# Shaping a minibinder for a MarR family regulator

An arginine on a loop of the target meets a cluster of acidic side chains on the starting binder. That target is a DNA-binding MarR family transcriptional regulator from Actinomycetes, and the binder is a 65-residue miniprotein with two helices. All structures and binding effects here are predicted by computation, and none was measured in a laboratory.

Target sequence: MEDAVDRILGQWRRERPDDVDDLWPMGLVGRIQRLDRILDRELKAFYATRDLELWEADVLLTLRRSGAPYALTPGALLKAAMITSGAMTNRIDRLEAKGLVQRSPGPDDRRSVRVQLTPRALELIDEFFAEHMANEARLFAALTAGEREQLAALLRTALHALGDTDIT

Starting binder: LSEEAIKEARKALSEIASVQKLAQLWKDFIKEKPRLYTKESAKRYTDWHNKTLKTVNRDLKKVLQ

Predicted complex (target, then binder):
């Protein structure tokens, strides 16, 4: 049973036969990169049916899981987000225009602006949340529960070793 | 009152209005959807809004002195 990365590794084994024993990192990196692209596409498709971009959903879910009052600084949002990176200020502007978040002054320092969920956003998230989890679960349906746990544990070890350990 | 003080007072008043508006939206939402909001969460949200308003009002008073 071969995947696309097995075919790519086959090409490299033919083109660089002296390097065969050194190709193993591509088996890991290539599969993670291809899987990330597929997951990104599938999640974007899920949220498109709900008039949400993936980065919008990521910001909203980050605020939702932070607990009441569902408010974080833009810097805290970047640190706590699952996948969102880049121009957070512009993204917050667009979410605010949609009525999904609102900027407010910080409780201890009014210059420390917070981005807060609106009630409309909370309702939207809670309507789709079960379907969101089911959509992600279906993408891994070919793995047993034990295999899914093993994969998550190995990825955790790799991320910890690379210093990705905090969201604060 | 200086031009800088007037600008700061207007900004603080705008912030107060914004926080009060959002607080009202949440109060209305809790009344309509109480199962989505625990008493504990509602208290945390109310306490946060009250503290924020207190901070902005304190700054406003300083600007107006």
């Amino acid at each position: 049973m071969e995947d696309a990365v097995d075919r790519i590794l086959g090409q490299w084994r033919r083109e660089r036969p002296d390097d065969v024993d050194d190709l193993w990192p591509m088996g890991l990196v290539g599969r993670i990169q291809r899987l990330d692209r597929i997951l990104d596409r599938e999640l974007k498709a899920f949220y498109a049916t709900r008039d949400l971009e993936l980065w919008e959903a990521d910001v909203l879910l980050t605020l939702r899981r932070s607990g009441a009052p569902y408010a974080l600084t833009p810097g805290a949002l970047l640190k706590a987000a699952m996948i969102t990176s880049g121009a957070m200020t512009n993204r917050i502007d667009r979410l605010e225009a949609k009525g999904l978040v609102q900027r407010s002054p910080g409780p201890d320092d009014r210059r420390s602006v917070r981005v807060q969920l609106t009630p409309r956003a909370l309702e939207l998230i809670d309507e789709f949340f079960a379907e969101h989890m089911a959509n992600e679960a279906r993408l891994f349906a070919a793995l047993t529960a034990g295999e899914r746990e093993q994969l998550a544990a190995l990825l955790r070890t790799a991320l910890h070793a690379l210093g990705d350990t905090d969201i604060t | 009152l200086s031009e800088e003080a007037i600008k700061e007072a207007r900004k603080a008043l705008s912030e107060i209005a914004s926080v009060q508006k959002l607080a009202q939206l949440w109060k209305d939402f809790i009344k309509e959807k109480p199962r989505l909001y625990t008493k504990e969460s509602a208290k945390r949200y109310t306490d946060w809004h009250n503290k924020t308003l207190k901070t902005v009002n304190r700054d406003l008073k300083k600007v107006l002195q």

The arginine is target Arg110, which forms salt bridges with binder Glu8, Glu15 and Asp59. The binder's first helix also runs past target Pro105, Gln102 and Pro119, while its second covers the target loops around Pro69 and Pro107. Every change is made in the binder, and each trial is compared with the reference, the best design up to that point.

## The two helices and the center of the site

Problem: What do p.Leu25Trp and p.Arg44Tyr do together?

Solution: The pair ranks lower than the starting design, which remains the reference. Binder Leu25 rests on target Pro119, and Arg44 hydrogen-bonds to the backbone of target Ala68. The variant cannot be placed reliably. Either new ring may fit poorly, but their effects cannot be separated.

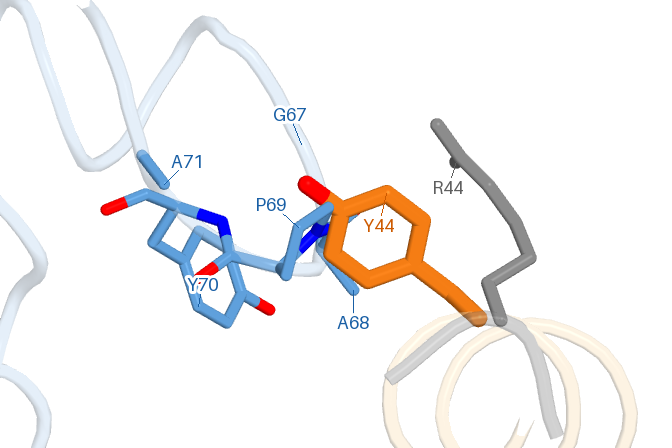
The p.Arg44Tyr change is overlaid on the reference pose near target Ala68, Pro69 and Tyr70, with the old side chain gray, the new one orange and the target blue. In every panel, a dashed line is a polar contact in that particular model; a bond that most other predictions lack is treated as absent in the text.

Problem: How does p.His49Arg fare in the second helix?

Solution: It is predicted to weaken binding. Binder His49 only grazes target Gln116, and the arginine variant has no dependable pose, so the contacts leave the cause open.

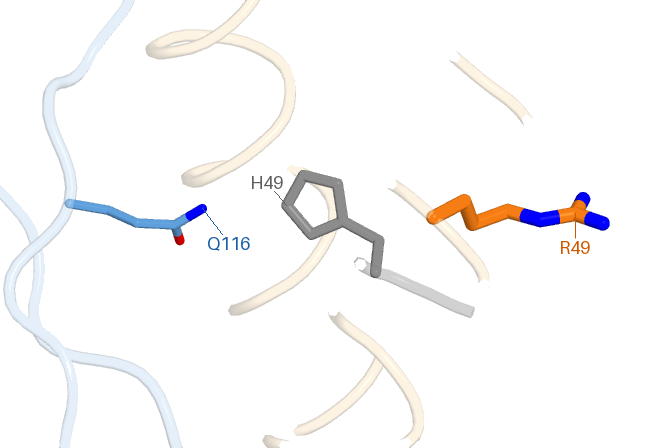
The p.His49Arg change is overlaid on the reference pose beside target Gln116.

Problem: What follows from combining p.Trp26Tyr and p.Phe29His?

Solution: This variant ranks far higher and becomes the reference. Like the tryptophan, Tyr26 hydrogen-bonds to the backbone of target Leu117 and lies against Pro119 and Leu122, though it loses Tyr70 and Thr118. His29 keeps only target Pro119. Elsewhere, binder His49 gains a hydrogen bond to target Gln116, while Lys33 and Leu36 settle against target Glu123 and Asp126. Smaller rings may let the binder seat better, though neither change alone can take the credit.

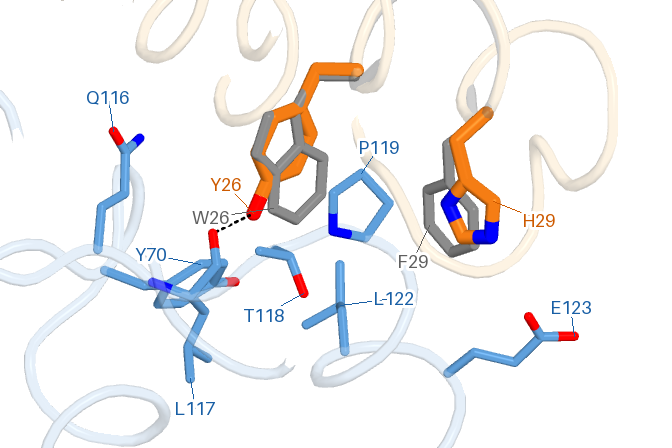
The p.Trp26Tyr and p.Phe29His changes appear with target Leu117, Pro119, Leu122 and Glu123.

## The connecting loop and its flanking helices

Problem: How do p.Arg35Lys and p.Val56Leu affect the design?

Solution: The ranking is essentially unchanged, and the reference stays. Lys35 does not hold the arginine's salt bridge to target Asp126, while Leu56 meets target Pro105 and Arg110 as valine does. The bridge from binder Asp59 to Arg110 and some packing on Pro105 also go, at no evident net cost.

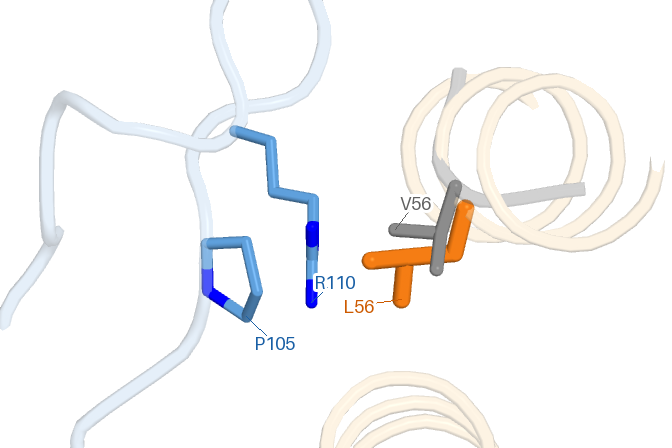
The p.Val56Leu change is shown with target Pro105 and Arg110.

Problem: What happens when p.Tyr37Phe removes a hydroxyl from the binder's loop?

Solution: Predicted binding is greatly diminished. Tyr37 leans on target Leu122, which Phe37 hardly reaches. Binder Trp48 shifts from target Ala71 and Arg114 toward Ser104 and Gln116, and binder His49 loses its hydrogen bond. The hydroxyl may help position the binder, although it has no identified bond to the target.

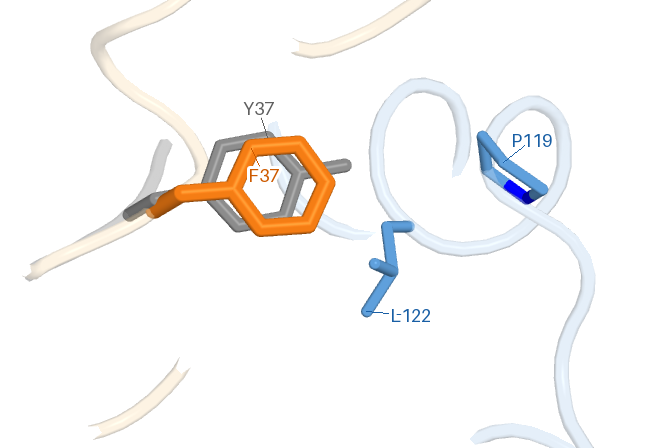
The p.Tyr37Phe change is shown with target Pro119 and Leu122.

Problem: Where does p.Arg35Asn with p.Thr52Tyr rank?

Solution: It ranks below the reference. Asn35 loses the salt bridge to target Asp126, while Tyr52 keeps target Pro105 and adds Arg110. Contacts shift elsewhere too, including loss of a backbone hydrogen bond between binder Ser18 and target Gln102. The added packing apparently fails to offset the losses.

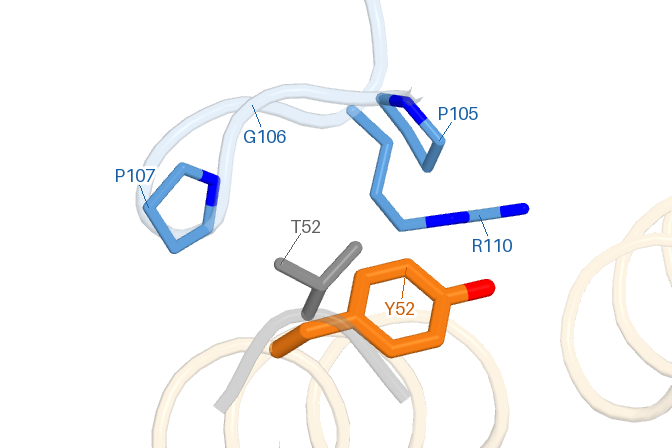
The p.Thr52Tyr change appears beside target Pro105, Pro107 and Arg110.

Problem: What is the effect of p.Leu25Phe?

Solution: The variant is predicted to bind much worse. Leu25 sits against target Pro119, but with phenylalanine no trustworthy pose emerges. Together with the earlier tryptophan variant, this suggests that the position has little room for an aromatic ring.

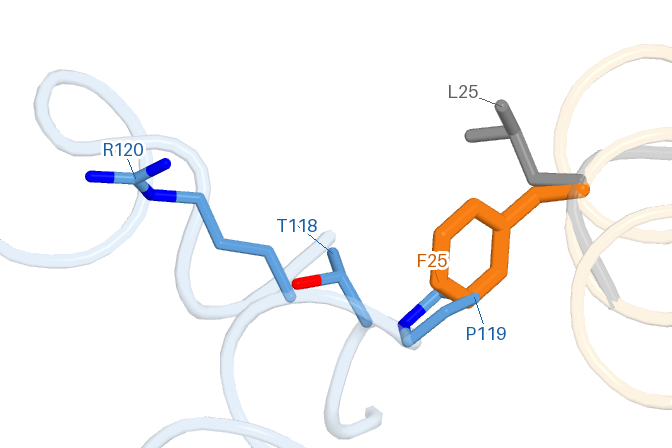
The p.Leu25Phe change is overlaid on the reference pose near target Thr118, Pro119 and Arg120.

Problem: How does the design respond to p.Trp48Val?

Solution: It ranks far lower. Trp48 spans target Pro69, Ala71, Pro107 and Arg114, and the valine variant's placement is uncertain. A small branched side chain probably cannot connect these separate stretches of the target as the broad indole ring does.

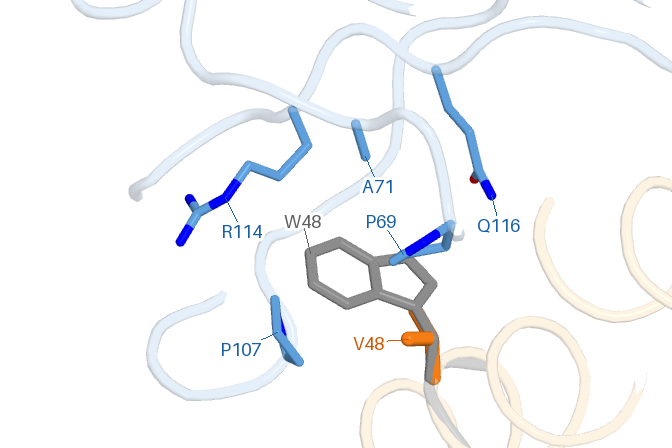
The p.Trp48Val change is overlaid on the reference pose among target Pro69, Ala71, Pro107 and Arg114.

Problem: What comes of pairing p.Tyr37Ile with p.Asp59Leu?

Solution: The pair is predicted to weaken binding sharply. In the reference, Tyr37 touches target Leu122 and Asp59 pairs with target Arg110. The variant has no reliable pose, and losing the ring, the charge or both could be responsible.

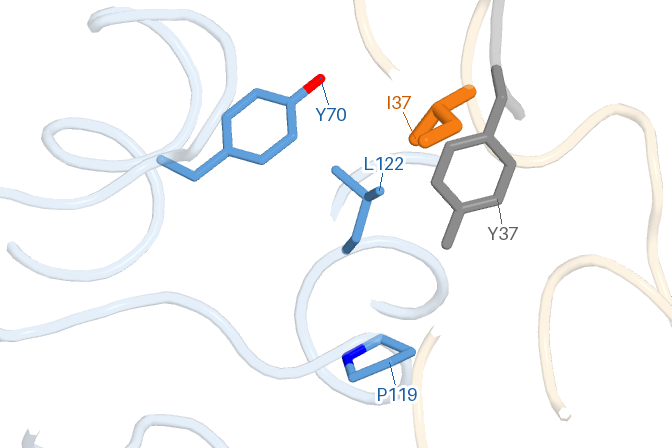
The p.Tyr37Ile change appears with target Tyr70, Pro119 and Leu122.

## The rim of the interface

Problem: What does shortening a side chain with p.His29Ala do?

Solution: Predicted binding stays about level, and the reference keeps His29. Alanine still touches target Pro119, so the ring appears dispensable for that contact.

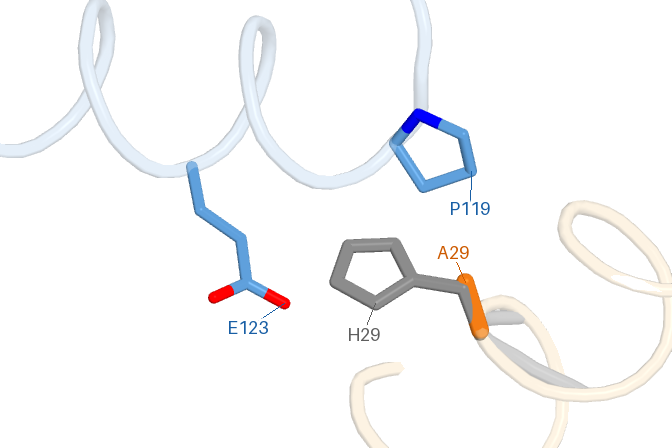
The p.His29Ala change is shown with target Pro119 and Glu123.

Problem: How does p.Ala12Ile fare in the first helix?

Solution: It is predicted to boost binding and is carried into the reference. Ala12 scarcely reaches target Arg110, whereas Ile12 lies against it, plausibly covering the arginine's nonpolar stem. Binder His29 also gains contact with target Glu123. The gain comes even though binder Lys11 now sits near the like-charged Arg110 and binder His49 loses its bond to target Gln116.

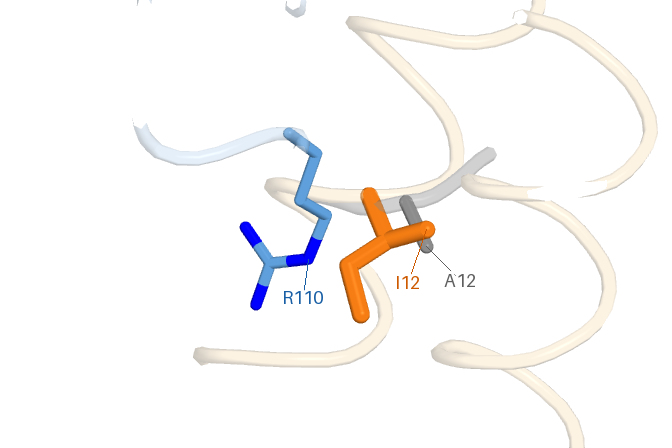
The p.Ala12Ile change appears beside target Arg110.

Problem: What is the outcome of p.Ser41Ile?

Solution: The design ranks much lower. Ile41 presses on target Ala68, which serine only brushes, but binder Tyr45 loses that same partner, and Lys33 and Leu36 stop packing against target Glu123. The added bulk may push neighboring parts of the binder away.

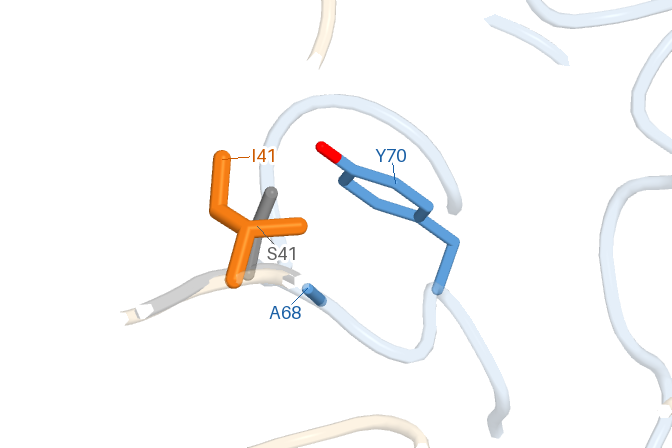
The p.Ser41Ile change is shown with target Ala68 and Tyr70.

Problem: What happens with p.His29Leu?

Solution: Binding is predicted to be far weaker. In this reference, His29 touches target Pro119 and hydrogen-bonds to Glu123, while the leucine variant cannot be placed with confidence. Alanine cannot make that bond either, yet is tolerated in the previous reference, so the lost bond is an incomplete explanation.

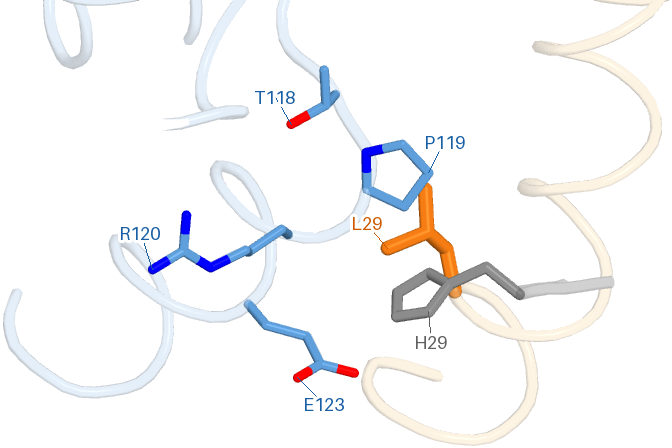
The p.His29Leu change is overlaid on the reference pose near target Pro119 and Glu123.

## The helix faces along the target's strands and loops

Problem: How do p.Glu15Tyr and p.Tyr26Gln perform together?

Solution: They are predicted to diminish binding greatly. Tyr15 lies on target Pro105 and Arg110 but gives up the salt bridge. Gln26 loses the bond to target Leu117 and only skims Pro119, and binder Ser18 loses its hydrogen bonds to target Gln102. Either change could drive this loss of polar contacts.

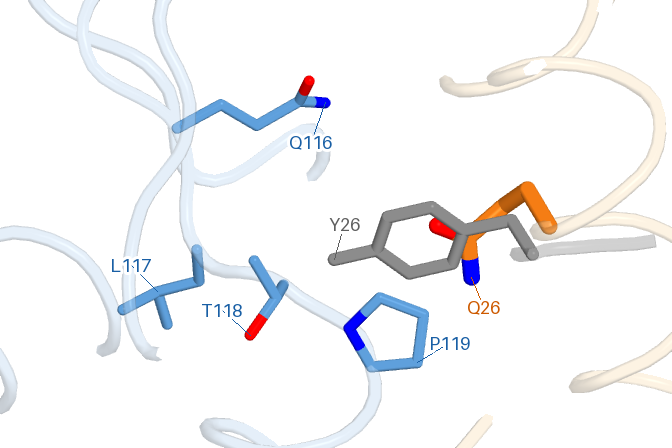
The p.Tyr26Gln change appears with target Leu117, Thr118 and Pro119.

Problem: Where does p.Val56Trp rank?

Solution: It falls far below the reference. Both side chains meet target Pro105 and Arg110. Binder Thr52 gains target Pro107, while binder Tyr45 loses target Ala68. Since leucine is tolerated here in a paired trial, the much larger indole may tilt the helix.

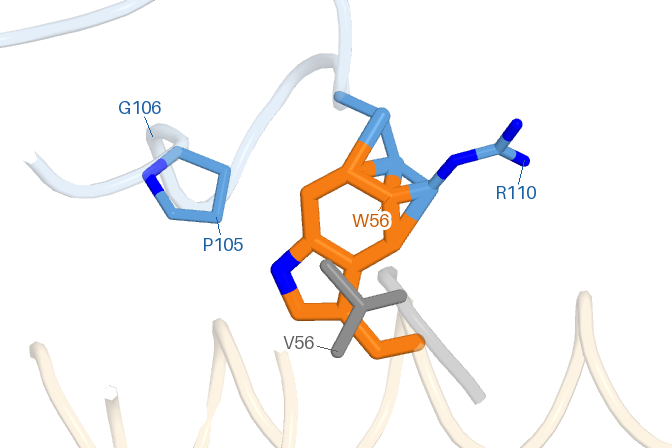
The p.Val56Trp change is shown with target Pro105, Gly106 and Arg110.

Problem: What results from p.Tyr26Phe plus p.Arg44Trp?

Solution: This variant is predicted to bind far worse. Phe26 contacts target Thr118, Pro119 and Leu122 but has no hydroxyl to offer the Leu117 backbone. Trp44 finds no lasting partner in place of target Ala68, which binder Tyr45 also loses. Both changes may contribute.

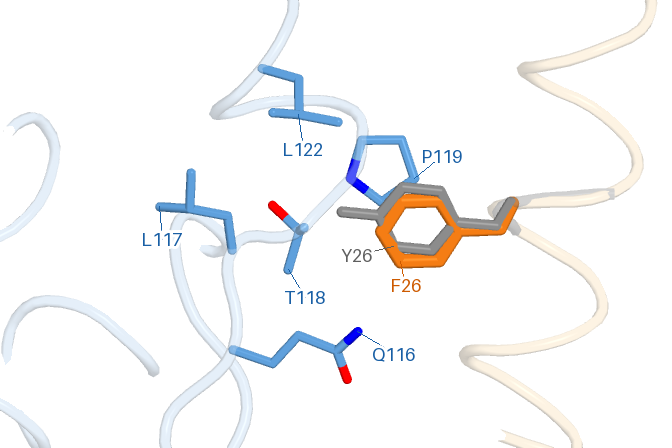
The p.Tyr26Phe change appears with target Leu117, Thr118, Pro119 and Leu122.

Problem: What does p.Arg44Phe do on its own?

Solution: It ranks much lower. Phe44 keeps the arginine's contact with target Ala68 and adds Pro69, but binder Tyr26 and Leu36 lose target Thr118 and Glu123, respectively. Every variant with an aromatic residue here ranks lower, suggesting that a flexible, charged side chain suits this spot better.

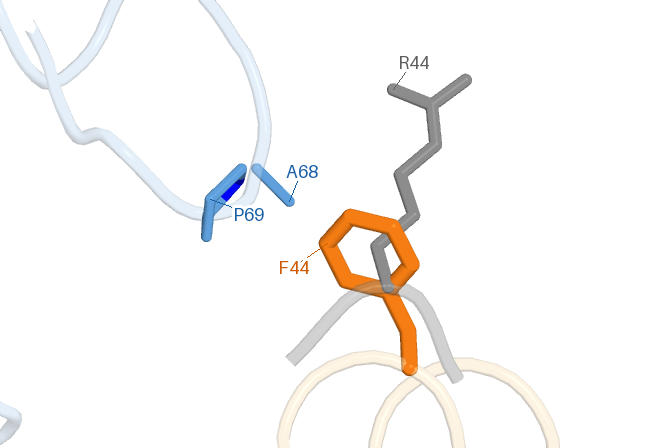
The p.Arg44Phe change is shown with target Ala68 and Pro69.

Problem: How does p.Tyr45Ile fare one position along?

Solution: It is predicted to strengthen binding and joins the reference. Ile45 covers target Ala68, Pro69 and Tyr70 just as tyrosine does, and binder His49 regains its hydrogen bond to target Gln116. A compact hydrophobic side chain may let the helix settle more comfortably against this loop.

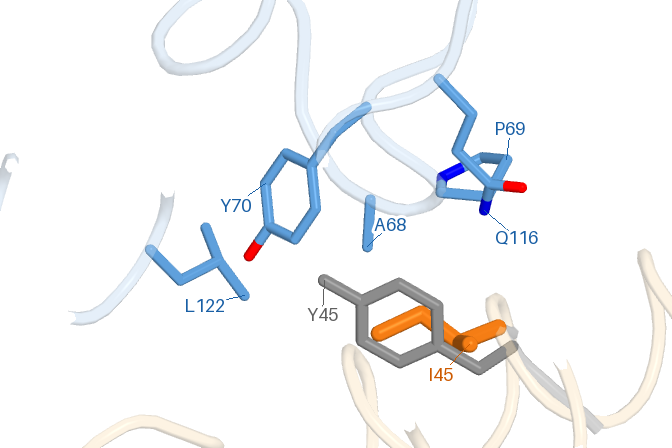
The p.Tyr45Ile change appears with target Ala68, Pro69, Tyr70 and Gln116.

Problem: What is the combined effect of p.Tyr26Leu and p.Trp48Glu?

Solution: The variant ranks far lower, and the reference stands. No dependable pose is found. Leucine lacks the hydroxyl that bonds to target Leu117, and glutamate puts a charge where the indole covers target Pro69, Ala71, Pro107 and Arg114. Either could account for the drop.

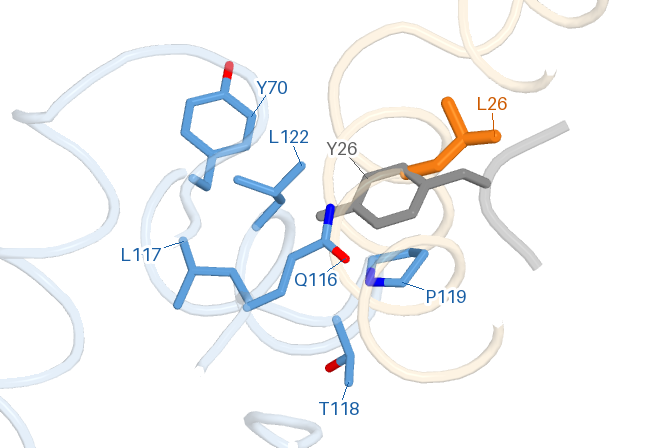
The p.Tyr26Leu change is overlaid on the reference pose near target Leu117, Pro119 and Leu122.

## The whole interface

The best design overall carries p.Ala12Ile, p.Trp26Tyr, p.Phe29His and p.Tyr45Ile. It ranks far higher than the start, and its interface is predicted with confidence.

Final binder: LSEEAIKEARKILSEIASVQKLAQLYKDHIKEKPRLYTKESAKRITDWHNKTLKTVNRDLKKVLQ

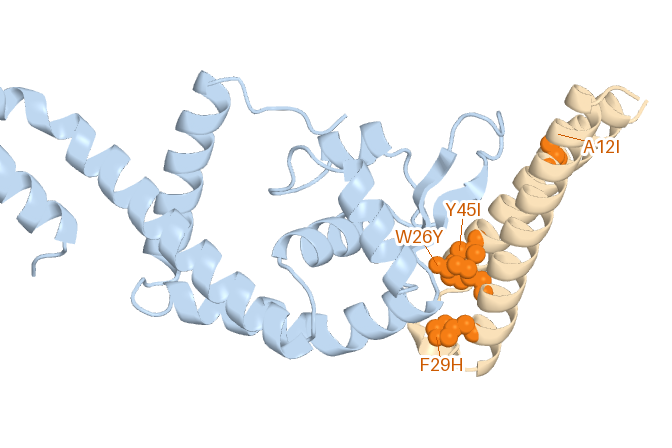
The final complex shows the target in pale blue and the binder in pale orange, with side chains that differ from the start as orange spheres.

The predictions favor a binder with Trp48 spanning the target's Pro69 and Pro107 loops, Tyr26 bonding to the backbone of target Leu117, and Tyr37, with its hydroxyl intact, beside target Leu122. Around target Pro119, they favor leucine at binder position 25 and histidine at 29, where alanine is also tolerated. Target Arg110 is surrounded by the acidic binder residues Glu8, Glu15 and Asp59, though none is tested alone, and by the hydrophobic Ile12. At the target's Ala68 loop, the preferred binder pair is a flexible Arg44 and a compact Ile45.

The predictions argue against aromatic rings at binder positions 25 and 44, leucine at 29, isoleucine at 41, tryptophan at 56 and a small side chain at 48. Added bulk often wins a local contact while costing others, so the side chains they favor are those that fit their own patch and leave both helices seated on the target.